Engineer: The target is a YpoC-like domain-containing protein from Planococcaceae, possibly just one domain of it, and the binder is a 66-residue minibinder.

Target sequence: MHKLRNKAVKEVTQSGIEVYKKLLAHCRCALDEESFEPLNGAERLLFIEFSLSTYAAYRQLDELFSELKKIIARKRIEHKHLNK

Starting binder: PSLAAMKRTAQKGIEIVLEWGIADFMSRDQFDEFQQIARDLKAARSPAEVIRAIRMLSSLFRRVPE

A model of the two together, with the target as the first chain:
Amino acid sequence: MHKLRNKAVKEVTQSGIEVYKKLLAHCRCALDEESFEPLNGAERLLFIEFSLSTYAAYRQLDELFSELKKIIARKRIEHKHLNK
Amino acid sequence: PSLAAMKRTAQKGIEIVLEWGIADFMSRDQFDEFQQIARDLKAARSPAEVIRAIRMLSSLFRRVPE
């Protein structure tokens, strides 16, 4: 059983937030949808930023990535159909 | 969260890039760098290596031209 130090968890979560924000911004630009985000994404992101060193924040970030991945896959299919 | 769990989370970000076709907006050199980052993440054996890979991915996105 390998538990990470609080500092390492905080750094991973901080870096993950930065990646998430950049992917989201890029997706919004590519889809021309400024409001595109996972359900309650802004509120969930604030929780993560306030609680960076916690397991709950990490789990929430992981869920945001999973939801974004699913939404992107669906939007890509819809976008592809519209362009054809 | 375990090292494996953190790697899976970061891997989801990589998969989003590939599924959306964001790679189509990358130069050949940028895409090669992206693929190296993905390999480094898969091979990572420490939190420091995972963090480094994630930071390199974030830096790569800053350099993707509009």

What does the site look like?

Analyst: It is a helical surface. The binder's first helix lies along target Tyr58, Asp62, Phe65, Lys69 and Ile72, while its third helix meets target Val12, Ser15, Lys22 and Leu23. All structures and effects on binding here are computed, not measured, and reflect a prediction model's view of the interface.

Engineer: The first trial changes binder Glu66 to Phe, at the C-terminus. What happens?

Analyst: The substitution is predicted to be tolerated. Glutamate only grazes target His26 and Cys29, whereas phenylalanine rests against target Lys22 and His26 and makes a backbone hydrogen bond to that lysine. The added contacts bring no clear benefit, so the starting design remains the parent, the best design so far on which each trial builds.

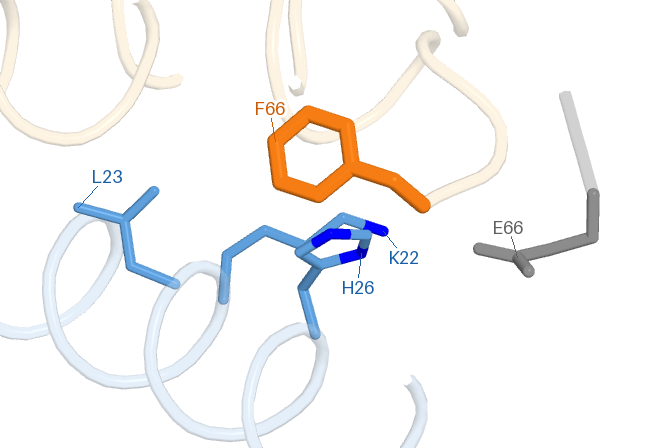
Binder Glu66 to Phe near target Lys22, Leu23 and His26, with the old binder laid onto the new pose, the old side chain gray, the new one orange and target residues blue. Here and below, any dashes link polar atoms that lie close in one sampled model; the text counts only contacts that most of the models share.

Engineer: And binder Pro1 to Lys, at the other end?

Analyst: Computed binding goes down. Proline nestles against target Val9, Tyr55 and Tyr58. The lysine variant cannot be placed reliably, so its contacts are unknown, but a flexible, charged chain plausibly suits this largely hydrophobic patch less than a compact ring. Proline stays.

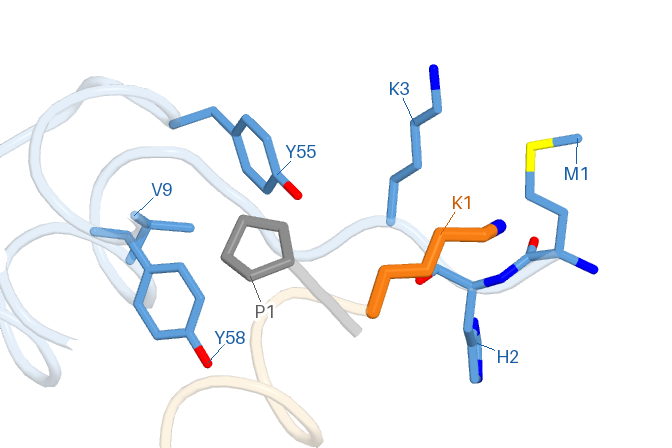
Binder Pro1 to Lys, laid onto the earlier design's pose, near target Val9, Tyr55 and Tyr58.

Engineer: What about binder Leu57 to Val, in the third helix?

Analyst: Predicted binding is about the same. Valine sits against target Val19, which leucine hardly reaches, but exchanging these aliphatic side chains offers no evident advantage. The parent keeps leucine.

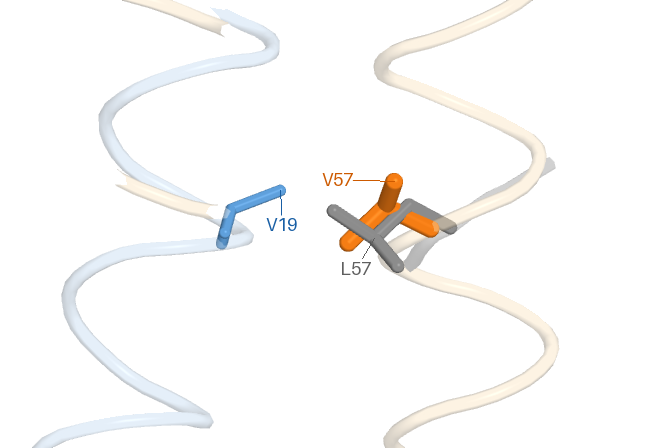
Binder Leu57 to Val beside target Val19.

Engineer: How does binder Pro47 to Phe fare, earlier in that helix?

Analyst: It is neutral, by the model. Proline brushes target Ala8, and phenylalanine brushes target Arg5. Neither engages much, which suggests a position on the rim of the interface. Proline is retained.

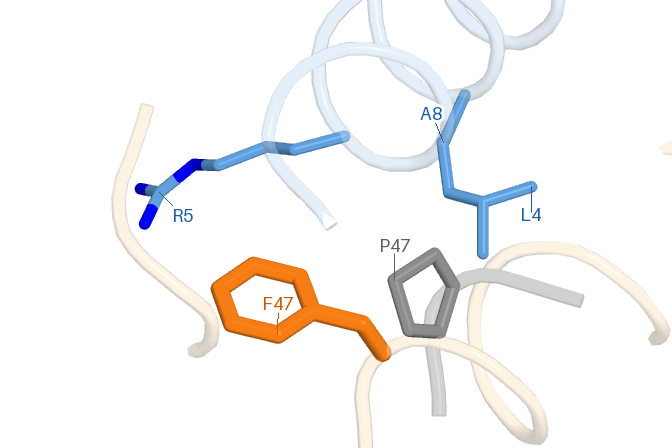
Binder Pro47 to Phe with target Leu4, Arg5 and Ala8.

Engineer: What does binder Ile54 to Asn do, in the middle of that helix?

Analyst: It gives a large predicted gain. Isoleucine simply leans on target Ser15. Asparagine keeps that contact, hydrogen-bonds to the serine and also meets target Val19. Nearby, binder Ser58 gains a hydrogen bond to the backbone of target Val19. The likely reason is that an amide gives the serine's hydroxyl a polar partner, which a hydrocarbon cannot. This variant becomes the parent.

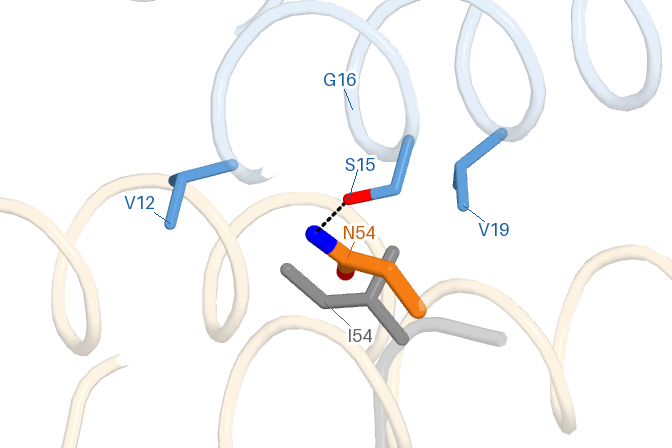
Binder Ile54 to Asn with target Val12, Ser15, Gly16 and Val19.

Engineer: On that parent, what comes of binder Glu66 to Gln?

Analyst: Computed binding holds steady. Glutamate has no consistent target contact here, and glutamine touches target Cys29. As with phenylalanine, extra contact at this probably mobile tail seems to count for little. The parent stands.

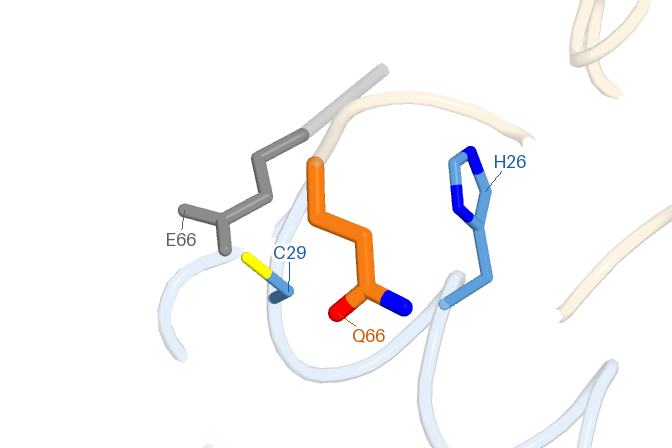
Binder Glu66 to Gln near target His26 and Cys29.

Engineer: And binder Asn54 to Arg?

Analyst: That is a large predicted loss. Arginine lies across target Ser15, Gly16 and Val19 and hydrogen-bonds to the backbone of target Val12. However, the hydrogen bond to target Ser15 disappears, as does the one from binder Ser58 to target Val19. The long, charged chain appears unable to reproduce the amide's close fit, and asparagine stays.

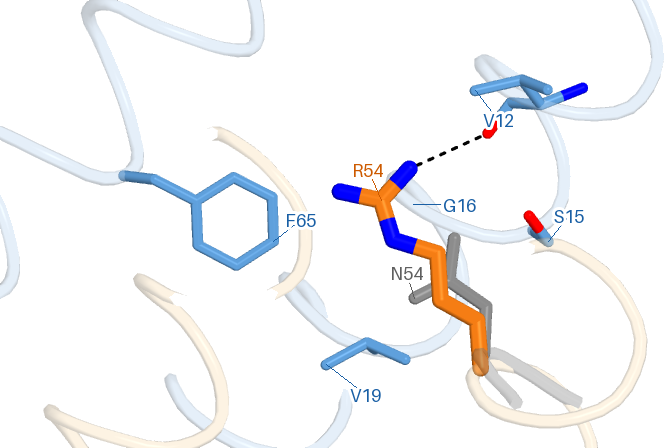
Binder Asn54 to Arg with target Val12, Ser15, Gly16, Val19 and Phe65.

Engineer: What about a smaller side chain, binder Asn54 to Ser?

Analyst: That variant is far less likely to bind, by the model. Its pose is too uncertain for contacts to be read. Serine may be too short to do what the amide does. Taken with isoleucine and arginine, this suggests that the position needs both polarity and a suitable length. Asparagine is kept.

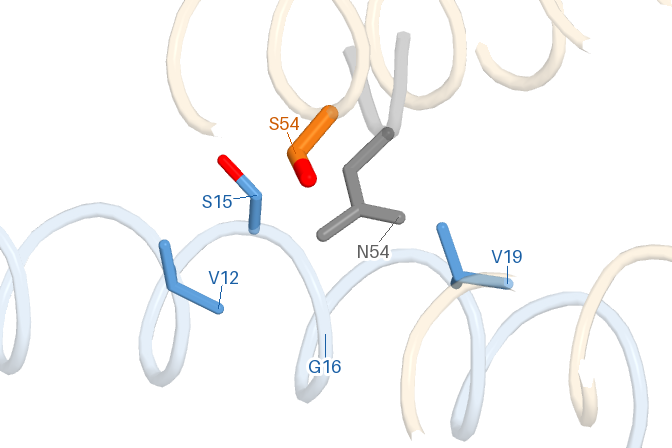
Binder Asn54 to Ser with target Val12, Ser15, Gly16 and Val19.

Engineer: In the first helix, how does binder Glu19 to Asp turn out?

Analyst: It is predicted to be tolerated. The shorter acid gives up glutamate's contacts with target Lys69 and Ala73 but preserves the backbone hydrogen bond to target Arg76. Those lost contacts seem to contribute little. The parent is unchanged.

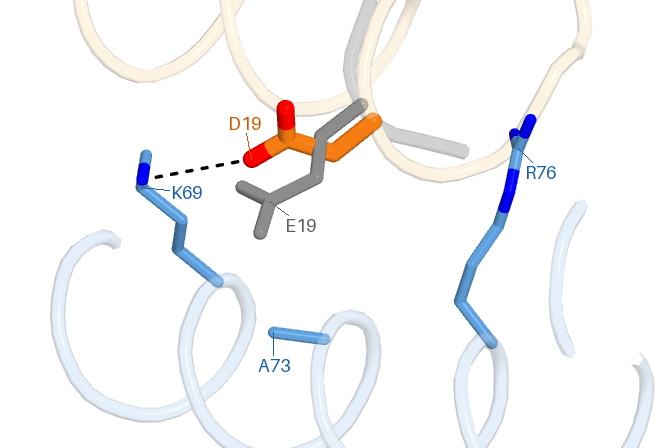
Binder Glu19 to Asp near target Lys69, Ala73 and Arg76.

Engineer: And its neighbour, binder Trp20 to Ala?

Analyst: Computed binding goes up. Tryptophan spreads over target Cys27, Leu31, Ile72, Lys75 and Arg76, while alanine reaches only target Ile72. Elsewhere, binder Lys12 gains contact with target Lys69 and binder Phe25 with target Ala30, although binder Glu19 loses its backbone hydrogen bond to target Arg76. One reading is that the bulky ring, for all its contacts, keeps the surrounding residues from settling against the target. Ala20 joins Asn54 in the parent.

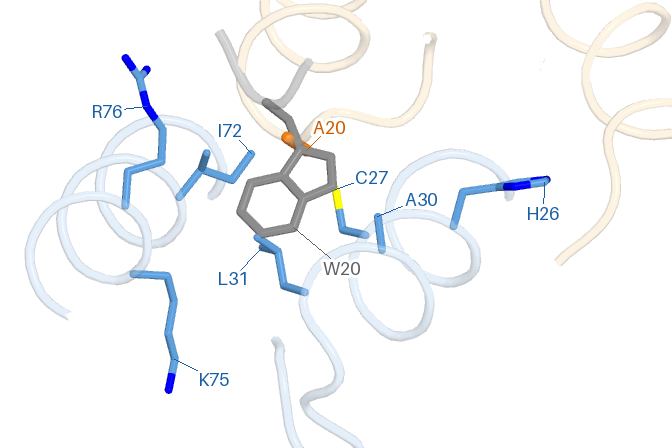
Binder Trp20 to Ala with target Cys27, Leu31, Ile72, Lys75 and Arg76.

Engineer: What happens with binder Pro1 to Phe?

Analyst: The substitution is predicted to be damaging. Phenylalanine meets the same target residues as proline, Val9, Tyr55 and Tyr58, so the contacts do not explain the result. Since lysine also fares worse, proline's compact, rigid shape may matter more than hydrophobicity alone. Proline remains.

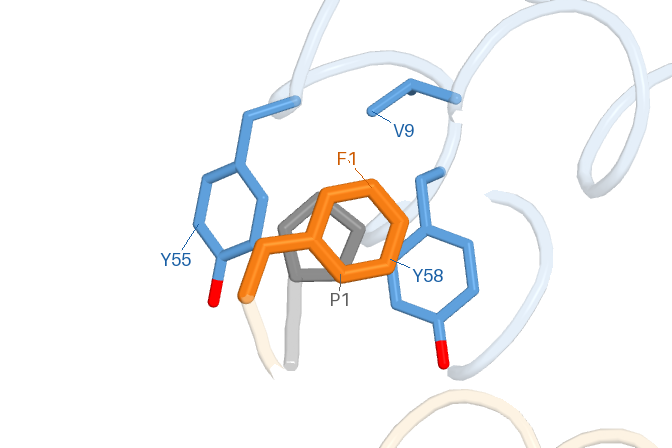
Binder Pro1 to Phe against target Val9, Tyr55 and Tyr58.

Engineer: How about binder Phe25 to Tyr, in the loop after the first helix?

Analyst: There is no real change in predicted binding. Both rings rest on target Ala30, and the added hydroxyl finds no new partner on the target. The parent keeps phenylalanine.

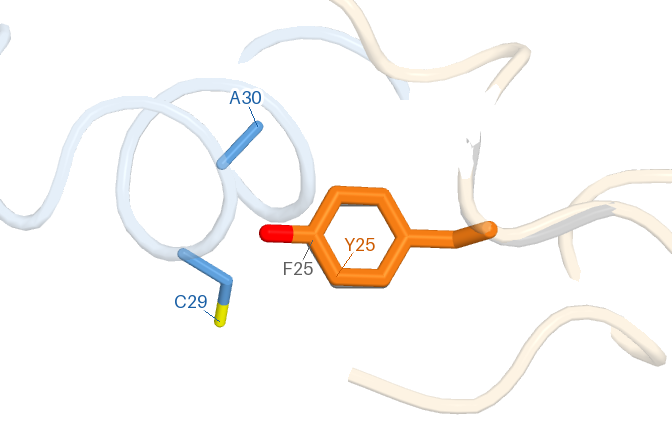
Binder Phe25 to Tyr beside target Cys29 and Ala30.

Engineer: What does binder Arg62 to Trp do, late in the third helix?

Analyst: It brings a predicted loss. Arginine only skims target Lys22 in this parent. Tryptophan presses against that lysine, but binder Val64 loses its contact with target His26. Accommodating the broad ring may displace the binder's tail. Arginine stays.

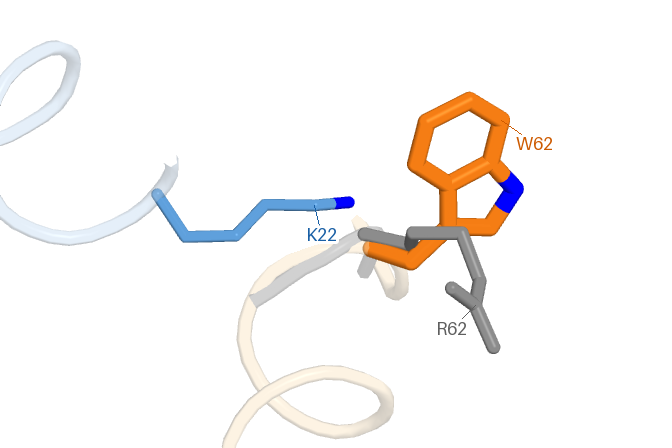
Binder Arg62 to Trp beside target Lys22.

Engineer: And binder Met6 to Trp, early in the first helix?

Analyst: Computed binding stays level. Methionine touches target Val12, and tryptophan extends that to target Ala8, Val9 and Tyr58. Meanwhile, binder Pro1 loses contact with target Val9, so the ring may partly be taking over surface that was already covered. It is not carried forward.

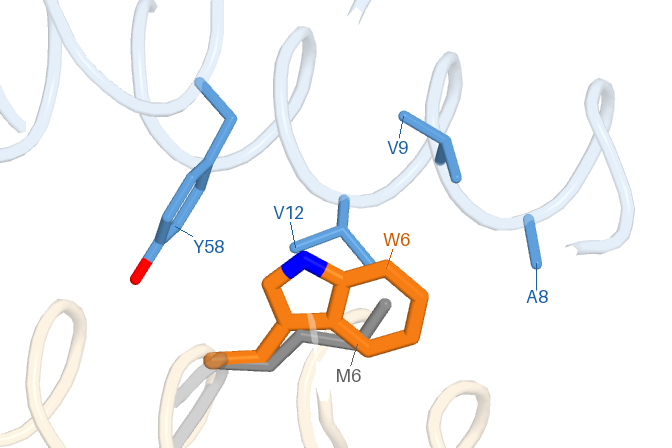
Binder Met6 to Trp with target Ala8, Val9, Val12 and Tyr58.

Engineer: What comes of binder Phe61 to Leu, in the third helix?

Analyst: It is predicted to be advantageous. Both residues sit against target Lys22, Leu23 and His26, with a backbone hydrogen bond to the histidine, so the differences lie nearby. Binder Ser58 trades its hydrogen bond to target Val19 for a packing contact, binder Arg62 closes on target Lys22, and binder Glu66 reaches target Cys29. The smaller leucine may let this end of the helix seat more snugly. Leu61 enters the parent.

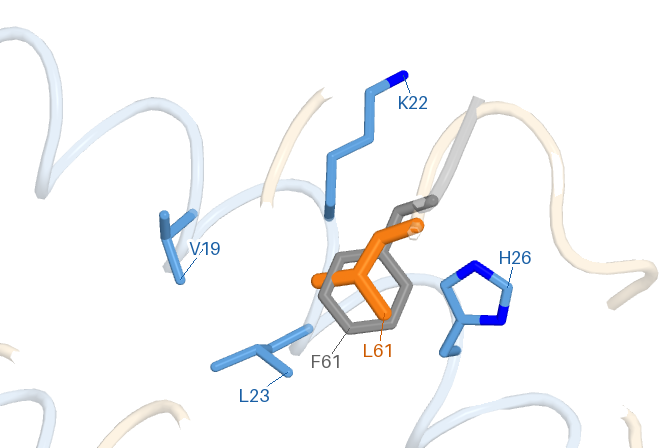
Binder Phe61 to Leu with target Val19, Lys22, Leu23 and His26.

Engineer: How does a charge reversal fare, binder Arg62 to Asp?

Analyst: The variant is about as likely to bind as the parent, by the model. Arginine puts a positive charge next to target Lys22, whereas aspartate forms a salt bridge with it. Binder Ser58 also gains a hydrogen bond to that lysine, but loses contact with target Glu18 and Val19. These changes may offset each other, and arginine is retained.

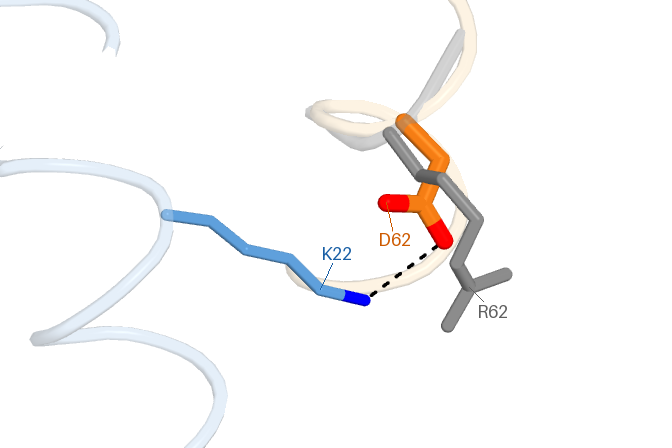
Binder Arg62 to Asp beside target Lys22.

Engineer: What about binder Glu15 to Asp, in the first helix?

Analyst: It is predicted to be tolerated. Either acid forms a salt bridge with target Lys69, whose flexible side chain can presumably absorb the difference in length. The parent keeps glutamate.

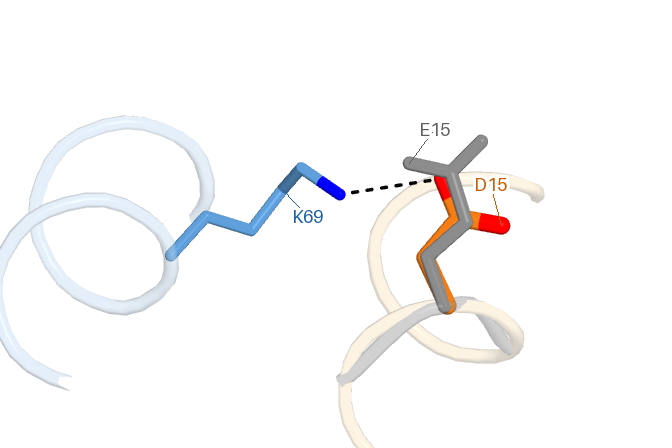
Binder Glu15 to Asp beside target Lys69.

Engineer: Which design comes out best overall?

Analyst: The one combining binder Ile54 to Asn, Trp20 to Ala and Phe61 to Leu. By the model, it is far more likely to bind than the starting design, and its interface is predicted with confidence.

Its sequence is: PSLAAMKRTAQKGIEIVLEAGIADFMSRDQFDEFQQIARDLKAARSPAEVIRANRMLSSLLRRVPE

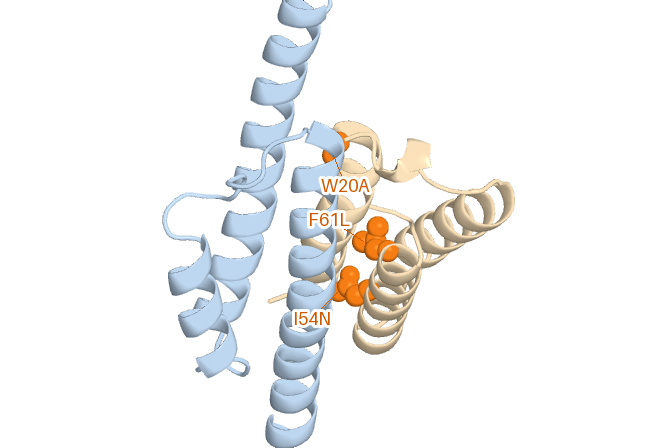
The whole final complex, with the target pale blue, the binder pale orange and the side chains that differ from the start as orange spheres.

Engineer: So what does this target want from a binder?

Analyst: The predictions favor two helices whose side chains are sized to the surface. On the binder's third helix, the strongest preference is for Asn54, a compact amide that hydrogen-bonds to target Ser15. Leucine is favored over phenylalanine at binder position 61, against target Lys22, Leu23 and His26. The first helix does better with small Ala20 beside target Ile72, and the N-terminus with Pro1 on target Val9, Tyr55 and Tyr58.

Between those two positions, binder Thr9 hydrogen-bonds to target Tyr58 and Asp62, binder Lys12 pairs with that same aspartate, and binder Ile16 covers target Leu23, Phe65, Leu68 and Ile72. These polar, basic and hydrophobic side chains appear to carry much of the modelled interface, though no trial varies them. Either acid serves at binder position 15, opposite target Lys69.

On the binder, the predictions disfavor isoleucine, arginine or serine at position 54, lysine or phenylalanine at position 1, and tryptophan at positions 20 and 62. They are largely indifferent to the substitutions tried at binder positions 6, 19, 25, 47, 57 and 66. More contacts alone do not reliably raise computed binding, which seems to depend more on a well-placed polar partner and on avoiding excess bulk.